A binder to this site on a GrpB family protein from Mycobacteriaceae has to cover aromatic and aliphatic side chains that lie among arginines, lysines and acidic residues. The chemical problem is to bury that nonpolar surface without stranding the neighbouring charges away from water or a partner.

Target sequence: MGDMPVEVVEYDPTWPHKFDEQRDELSHLLEPWLQSAIEHVGSTSVPGLAAKPIIDIAAPVTALHEARAAVSVLEQRTWCYWADDPNQTWRLWFLHPRPDARTHHLYLIPHDDPHLHELLAFRDHLRAHADVRHRYAALKTALAQEHRGNRNAYTAAKTEFVAEVLSMHGLQLQPRTAPC

Starting design, a minibinder of 74 residues: MSEEEFLLELFLEFAEMFIEEAEKEGKKLSEEEKEEIYELARQYAKAMLGTDMDILELYISRNGIKEKVKELAR

Predicted structure:
């Protein structure tokens, strides 16, 4: 896909409103499959956090195979299904209004899938803890500047950061086999 | 280096790392199976391009490559 890179910008206080606008329409469109409230997720859902200006939206739905019927409904409303998503085992991913000029992402995720809880827990933790938010922002900045020779150590540190955050919410990671 | 190049290199190194670990343990992967793993890594890198690189999604995607190696390696 011939996507253009999107740059990280300072937090924009209009992002919650942009989410609300799409949530209202999506609640109508997805009503046959929706199991609970549509959620703002990702970095734009965390006040004060610099992020790429893409509104990430999680819609908790019924079983994934049933929710596939929503693809044609969404595509009629400028939500472009990304069929090549390697995470199709647990989500359906849509880009809006076009892949090369996207402003929103929508993820249909089964309401009982642990990935949904992980997304919400990570968001809620970042919302509640400024020190964690600052560490996360620093990690994102360092990703673009990483020197090749430190990549495995840097990746391990990022994995430990996620494990720390998830363990505070009662989640467990599988044992790692990552090198040092 | 561009974000695209960085992500591709990162995920291909995850794939190489897990393949090497499996082979050091005596497991076997055909060249076709290795190419499936590399293609999955390229797909993950492309999926993360243009999103805000969420560290949770990075962890999930890295684990996805590891599990693919475990699935194919005998």
């Amino acid at each position: 896909m011939g996507d253009m890179p999107v740059e990280v910008v300072e937090y924009d206080p209009t992002w919650p409103h942009k989410f609300d606008e799409q949530r209202d329409e999506l609640s109508h469109l997805l009503e046959p499959w929706l199991q609970s409230a549509i959620e703002h997720v990702g970095s734009t859902s965390v006040p004060g956090l610099a992020a790429k200006p893409i509104i990430d939206i999680a819609a908790p739905v019924t079983a994934l195979h049933e929710a596939r019927a929503a693809v044609s409904v969404l595509e009629q409303r400028t939500w472009c299904y990304w069929a090549d998503d390697p995470n199709q085992t647990w989500r359906l991913w849509f880009l809006h209004p076009r892949p090369d000029a996207r402003t929103h992402h929508l993820y249909l995720i089964p309401h009982d899938d642990p990935h949904l809880h992980e997304l919400l827990a990570f968001r809620d933790h970042l919302r509640a803890h400024a020190d964690v938010r600052h560490r996360y922002a620093a990690l994102k900045t360092a990703l673009a500047q990483e020197h090749r020779g430190n990549r495995n150590a840097y990746t391990a540190a990022k994995t430990e950061f996620v494990a720390e955050v998830l363990s505070m919410h009662g989640l467990q990671l599988q044992p790692r086999t990552a090198p040092c | 280096m561009s974000e695209e190049e960085f992500l591709l290199e990162l995920f291909l190194e995850f794939a190489e790392m897990f393949i090497e670990e499996a082979e050091k343990e005596g497991k076997k992967l055909s060249e076709e199976e290795k190419e499936e793993i590399y293609e999955l890594a390229r797909q993950y890198a492309k999926a993360m391009l243009g999103t805000d690189m969420d560290i949770l999604e990075l962890y999930i995607s890295r684990n996805g490559i590891k599990e693919k190696v475990k699935e194919l390696a005998r």

The binder's first helix lies against target Arg151, and its second crosses target Pro86 and Trp93. A loop then passes target Ser43 and Lys52 and leads into the third helix, which meets target Leu119, Phe122, Tyr136 and Val162. All structures and effects described here are predictions from a structural model, plausible but unverified by experiment. Each candidate is made from the working design, meaning the best so far, and substitutions always refer to the binder.

The first candidate makes Ile55Phe at the start of the third helix, where isoleucine rests against target Tyr136, Lys158 and Val162 and forms a backbone hydrogen bond to Tyr136. Per the model, the substitution probably lowers affinity. The binder can no longer be placed reliably, so the new contacts are unknown. The larger ring may be hard to accommodate with the preceding loop as it stands.

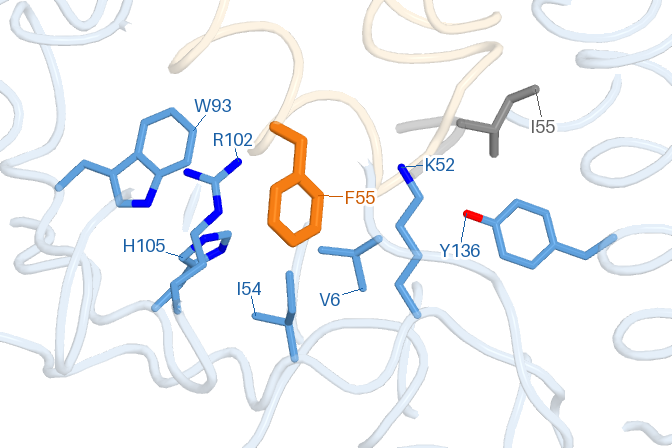
Ile55Phe laid onto the earlier pose, with the old side chain gray, the new one orange and target residues, including Trp93, His105 and Tyr136, blue. Dashes in these pictures mark polar contacts in a single prediction; only those that persist from model to model count as bonds in the text.

Ile55Thr replaces the same isoleucine, beside target Tyr136 and Val162, with a smaller branched residue bearing a hydroxyl. This binder is predicted to underperform the working design. Its position on the target is uncertain, but a plausible reading is that branching alone cannot make up for lost nonpolar surface.

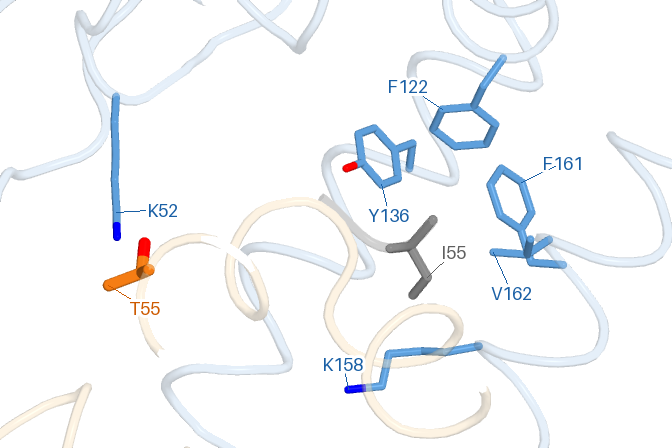
Ile55Thr laid onto the earlier pose, among target Phe122, Tyr136, Lys158 and Val162.

The next candidate combines Met17Glu, Tyr44Phe and Ile55Ser, one in each helix. Binder Met17 has no consistent target contact, Tyr44 leans on target Pro86, and Ile55 sits against target Tyr136. With these installed, the design is expected to be an inferior binder. No dependable pose emerges. Placing a small polar serine in nonpolar surroundings is a likely cause, although the substitutions cannot be separated here.

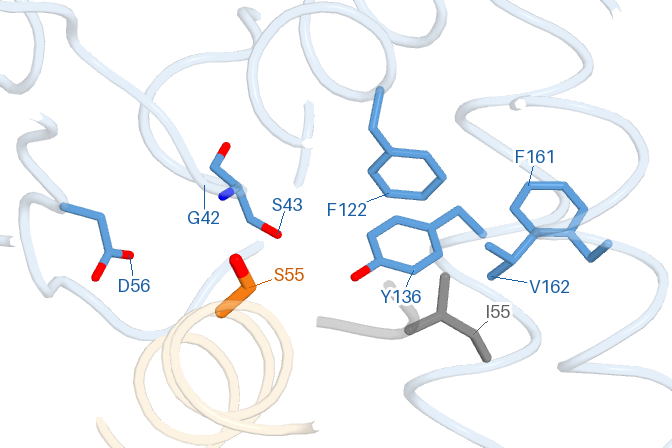
Ile55Ser laid onto the earlier pose, near target Phe122, Tyr136, Phe161 and Val162.

Met17Glu returns with Met53Leu and Ile55Ala, altering both the loop methionine that touches target Leu143 and the isoleucine beside target Tyr136. Relative to the working design, the set is predicted to be detrimental to binding. The bound arrangement is unresolved. Alanine may leave too much of the isoleucine's space empty, but the other changes could also contribute.

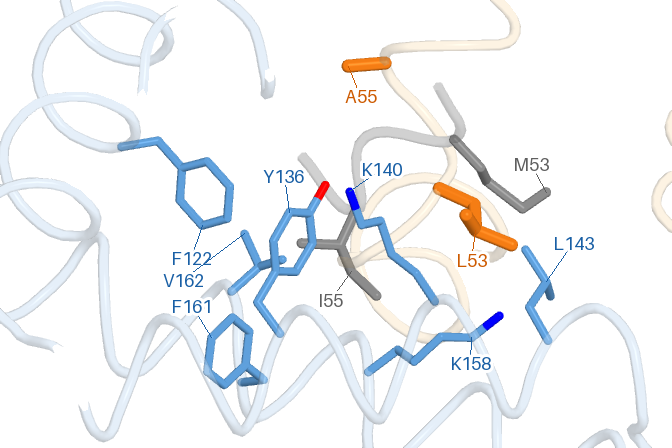
Met53Leu and Ile55Ala laid onto the earlier pose, with target Tyr136, Lys140, Leu143 and Val162.

Tyr44Val changes only the second-helix residue whose ring lies against target Pro86. The model suggests that it lowers affinity, and gives no trustworthy placement. Aromatic rings often stack well on proline, whereas valine is shorter and less suited to a helix, so either reach or helix stability may suffer.

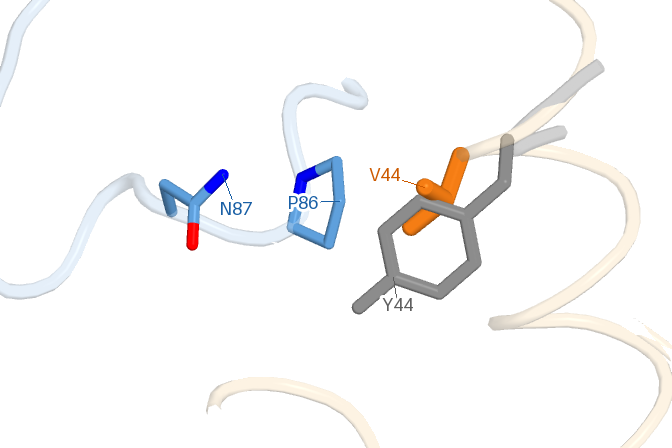
Tyr44Val beside target Pro86 and Asn87.

Glu57Gln removes the charge from a third-helix residue that forms a salt bridge with target Arg91. In predicted binding, this candidate roughly matches the working design, and it is not adopted. Glutamine loses the bridge and only grazes target Tyr107. The ion pair may be worth little here once the cost of shedding water is paid.

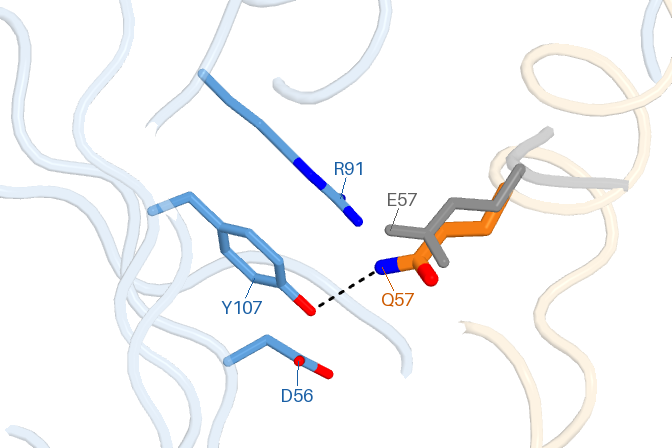
Glu57Gln with target Asp56, Arg91 and Tyr107.

Met53Leu and Ile55Ser together replace the loop's contact with target Leu143 and the third helix's contact with target Tyr136, Lys158 and Val162. With both installed, the binder is expected to prove inferior. It has no well-defined pose. The result fits a need for nonpolar bulk at binder position 55, though it does not isolate the serine.

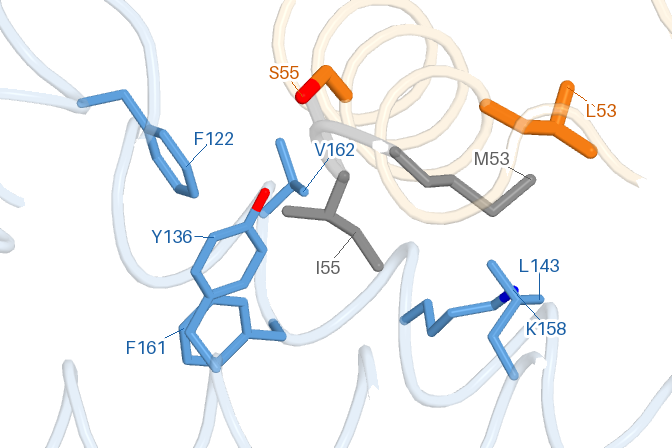
Ile55Ser and Met53Leu laid onto the earlier pose, near target Tyr136, Leu143, Lys158 and Val162.

Ile55Asp puts a carboxylate where the isoleucine meets target Tyr136, Lys158 and Val162. The substitution is computed to be detrimental to binding, so the starting sequence remains the working design. The complex is again poorly defined. Burying a charge probably costs more than any pairing with the nearby lysine could return.

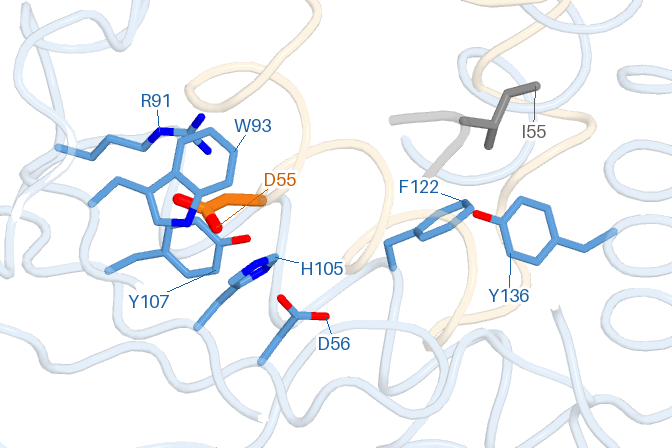
Ile55Asp laid onto the earlier pose, with target Arg91, Tyr107, Phe122 and Tyr136.

Another candidate pairs Asp52Gly with Ile55Phe. In the binder's loop, Asp52 hydrogen bonds to target Ser43, touches target Ala51 and Lys52, and forms a salt bridge with target Lys140, while Ile55 rests by target Tyr136. Per the model, the pair probably boosts affinity, and this becomes the working design. Binder Gly52 now bonds to target Ser43 backbone to backbone. Phe55 keeps the backbone bond to target Tyr136 and settles among target Tyr136, Leu139, Lys140, Lys158 and Phe161. Since Ile55Phe alone fares worse, glycine may give the loop the freedom to seat the ring. What glycine would do without the ring is untested.

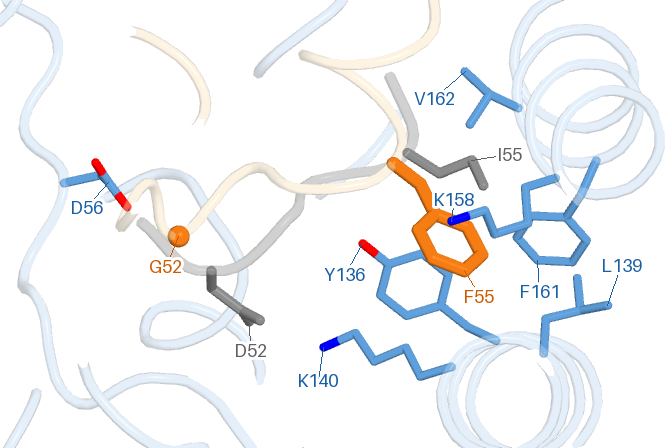
Ile55Phe and Asp52Gly with target Tyr136, Leu139, Lys140, Lys158 and Phe161.

Phe55Glu exchanges that ring, in its pocket by target Tyr136, Leu139 and Phe161, for an acid. The resulting binder is predicted to fall short of the working design, and it cannot be positioned with confidence. Although target Lys140 and Lys158 flank the pocket, it appears to prefer hydrocarbon to a complementary charge, as the aspartate also suggests.

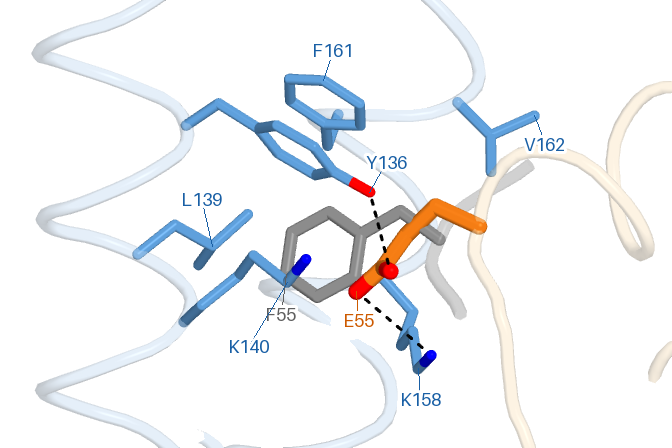
Phe55Glu among target Tyr136, Leu139, Lys140, Lys158 and Phe161.

Ser2His and Gln43Ile alter an N-terminal residue with no lasting target contact and a second-helix residue lying against target Pro86. With them installed, the design is expected to bind less well. There is no reliable pose to explain why. Position 43 is the likelier culprit only because it sits at the interface.

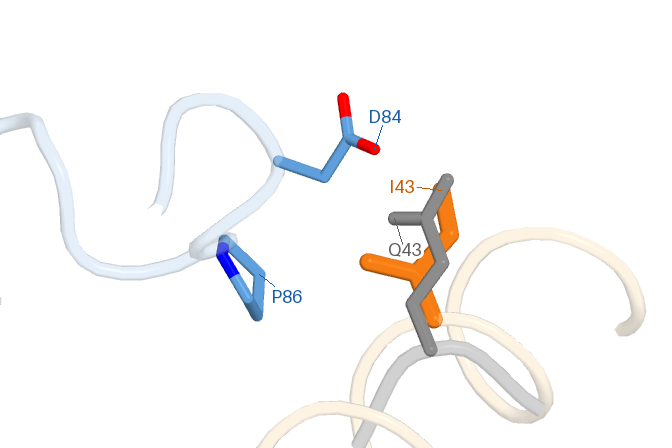
Gln43Ile beside target Asp84 and Pro86.

Glu9Ser, Gly50Ser and Glu57Asp come as a set. Binder Glu9 pairs with target Arg151, Gly50 ends the second helix just brushing target Arg102 and His105, and Glu57 bonds to target Asn87 and Arg91. The combination is predicted to harm binding. Ser9 retains a hydrogen bond to target Arg151, and Ser50 meets target Trp82 and makes a backbone bond to target Arg102, but Asp57 scarcely reaches target Arg91. The loop also loses its hold on target Ser43 and Leu119. These losses, with those of the salt bridges, probably outweigh the gains.

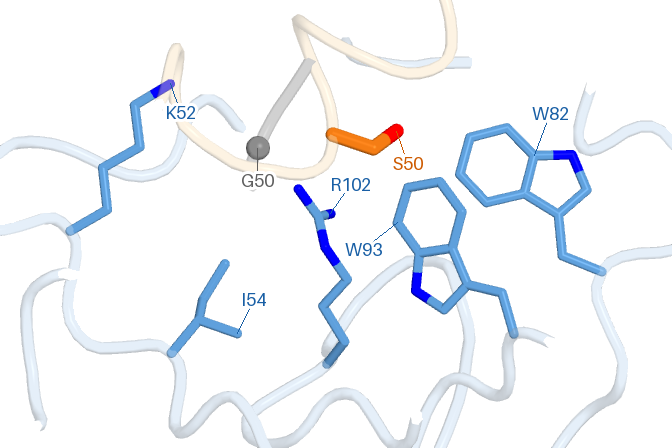
Gly50Ser with target Trp82, Trp93 and Arg102.

Met53Leu is now made alone, at a loop position that in the working design touches target Tyr107 and Leu119. Per the model, it probably boosts affinity greatly, and it is carried forward. Leucine keeps those neighbours and adds target Asp56. Binder Asp54 gains a salt bridge to target Lys158 and Gly50 a backbone bond to target Arg102, while Gly52 lets go of target Ser43 and Lys46 of target Trp82. The branched, less flexible side chain may settle the loop into a better fit. Its earlier poor showings both come alongside binder Asp52 and a small residue at position 55, which could mask the benefit.

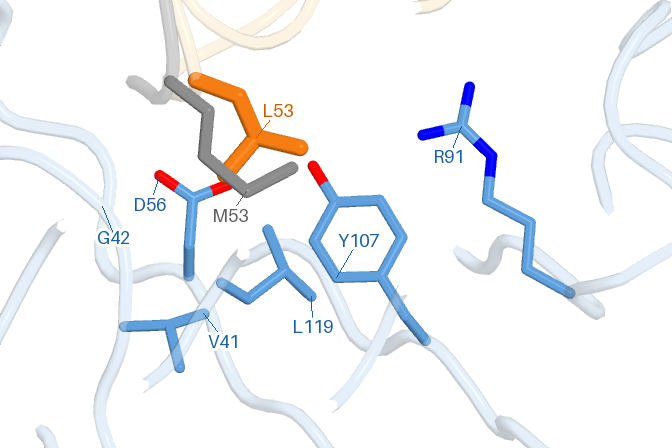
Met53Leu among target Asp56, Arg91, Tyr107 and Leu119.

Tyr44Asn, Ala47Leu and Phe55Gln alter separate patches. Binder Tyr44 and Ala47 cover target Pro86, with Ala47 also against target Trp93, and Phe55 fills the pocket by target Phe161. This binder is predicted to underperform the working design by a wide margin, and no credible placement is found. Trading aromatic rings for amides probably sacrifices packing, and leucine may crowd a space suited to alanine, but their shares are unknown.

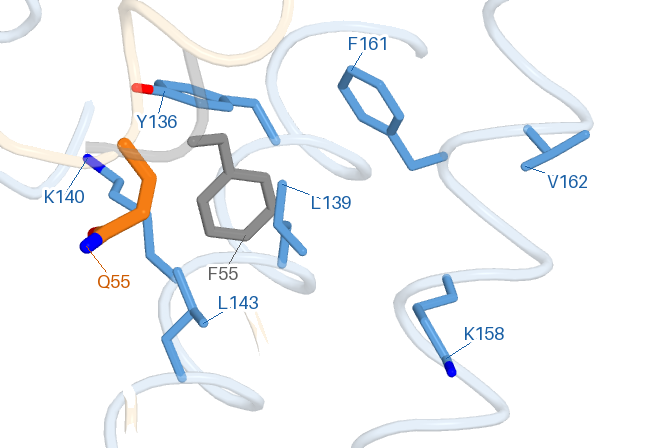
Phe55Gln with target Tyr136, Leu139, Lys140, Leu143 and Phe161.

Gln43Trp and Leu58Phe enlarge the second-helix residue beside target Pro86 and a third-helix residue resting on target Lys158 and Thr159. With both installed, the binder is expected to prove far inferior. Trp43 adds target Asp84, Phe58 adds target Tyr154 and Thr155, and binder Tyr44 gains a hydrogen bond to target Asn87, while binder Asp54 loses its bridge to target Lys158. These contacts do not readily explain so large a drop.

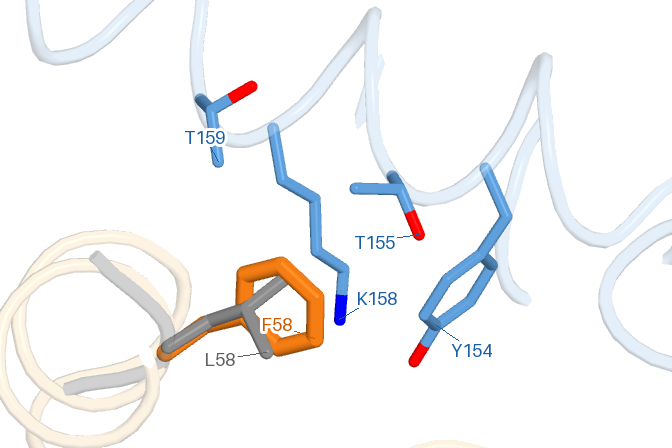
Leu58Phe against target Tyr154, Thr155, Lys158 and Thr159.

Phe55Tyr adds a hydroxyl to the ring beside target Leu139 and Phe161, and the accompanying Ile60Val trims a third-helix residue touching target Trp90 and His115. The pair is predicted to be strongly detrimental to binding. Val60 keeps its neighbours, but Tyr55 leaves target Leu139 and Lys158, gaining target Leu143 and a backbone bond to target Tyr136. The whole binder shifts, and its Phe6, Leu10 and Glu13 lose target Arg151, with Glu13 turning to target Lys158. The hydroxyl may fit the pocket poorly, although valine cannot be cleared.

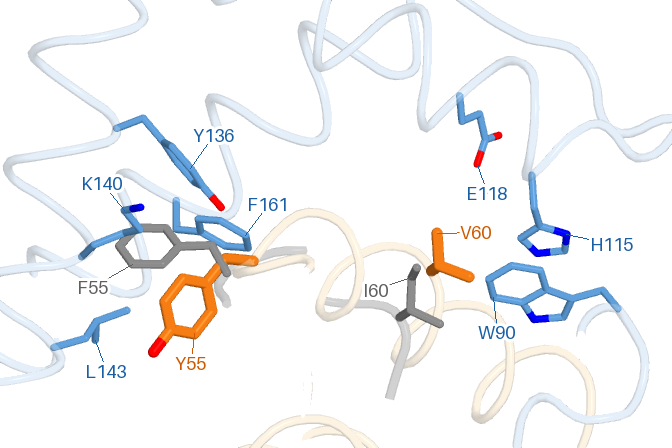
Phe55Tyr and Ile60Val with target Trp90, His115, Tyr136, Leu143 and Phe161.

Gln43Trp on its own replaces the glutamine lying against target Pro86. According to the model, it probably lowers affinity sharply. The indole touches target Asp84 and Pro86, and the binder moves on the target, perhaps to make room for it. Tryptophan could therefore account for the drop seen when it is paired with Leu58Phe.

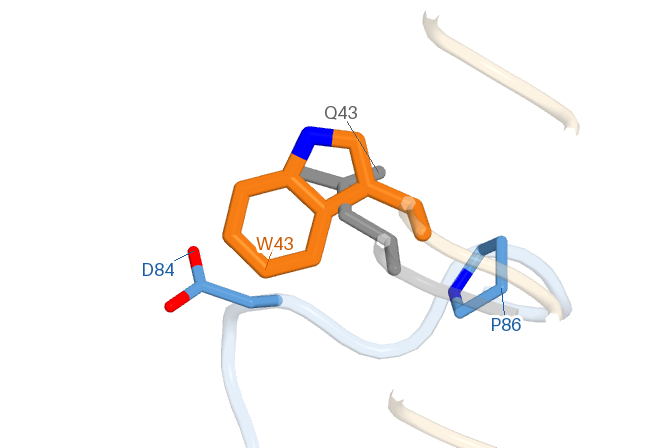
Gln43Trp beside target Asp84 and Pro86.

Gly50Leu, Thr51Ser and Leu58Phe are made together. Binder Gly50 has backbone hydrogen bonds to target Arg102 and His105, Thr51 in the loop skims target Lys52, Trp93 and His105, and Leu58 lies on target Lys158 and Thr159. This candidate is predicted to outbind the working design and replaces it. Leu50 rests against target Trp82 and Trp93 while keeping the Arg102 bond, Ser51 meets target Trp93, and Phe58 extends to target Tyr154 and Thr155. Binder Lys46 and Arg62 pick up target Trp82 and Thr155 respectively, though Asp54 loses its bridge to target Lys158. Better coverage of the target's aromatic surface is a likely reason, but no single substitution can be credited.

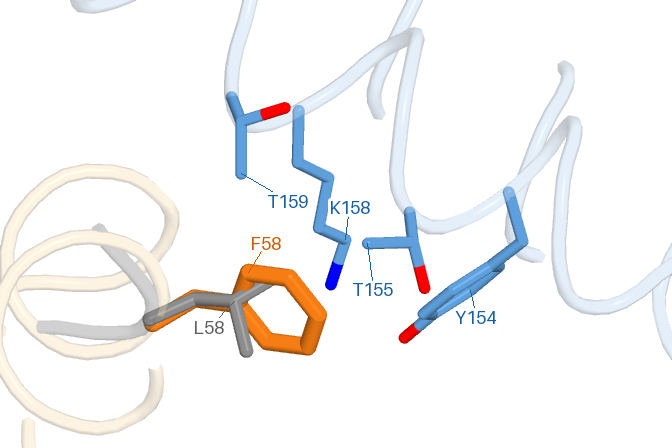
Leu58Phe with target Tyr154, Thr155, Lys158 and Thr159.

That candidate is the best overall. It carries Gly50Leu, Thr51Ser, Asp52Gly, Met53Leu, Ile55Phe and Leu58Phe, has a confidently modelled interface, and is predicted to bind far better than the starting design.

Final sequence: MSEEEFLLELFLEFAEMFIEEAEKEGKKLSEEEKEEIYELARQYAKAMLLSGLDFLEFYISRNGIKEKVKELAR

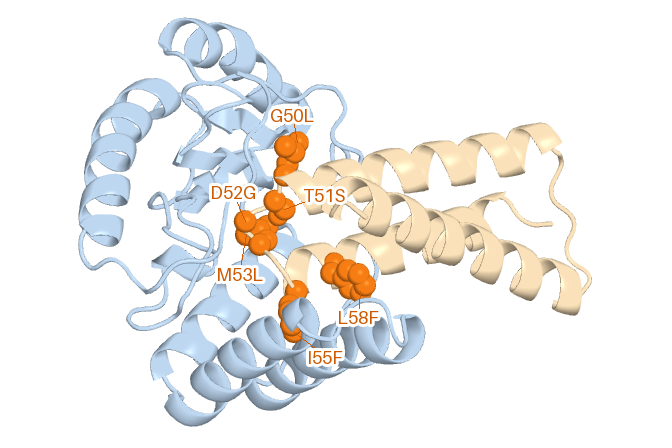
The final complex, with the target pale blue, the binder pale orange and the side chains that differ from the start as orange spheres.

For this target, the predictions favor a largely nonpolar interface centred on the binder's loop and third helix. Position 55 suits phenylalanine, seated by target Tyr136, Leu139 and Phe161, when position 52 is glycine. In that setting, leucine at 53, against target Tyr107 and Leu119, gives the clearest predicted gain from a single substitution. Leucine at 50, serine at 51 and phenylalanine at 58 are favored as a group. Around this core, binder Tyr44 and Ala47 cover target Pro86, binder Glu9 and Glu13 pair with target Arg151, and binder Leu56, Tyr59 and Ile60 extend the packing of the third helix. The charge at binder position 57 appears dispensable, at least in the starting design.

The predictions disfavor small, polar or acidic side chains at binder position 55, possibly including tyrosine, as well as valine at 44 and tryptophan at 43. Added bulk seems to pay only where the surrounding backbone can accommodate it, so a substitution is best judged together with its neighbours.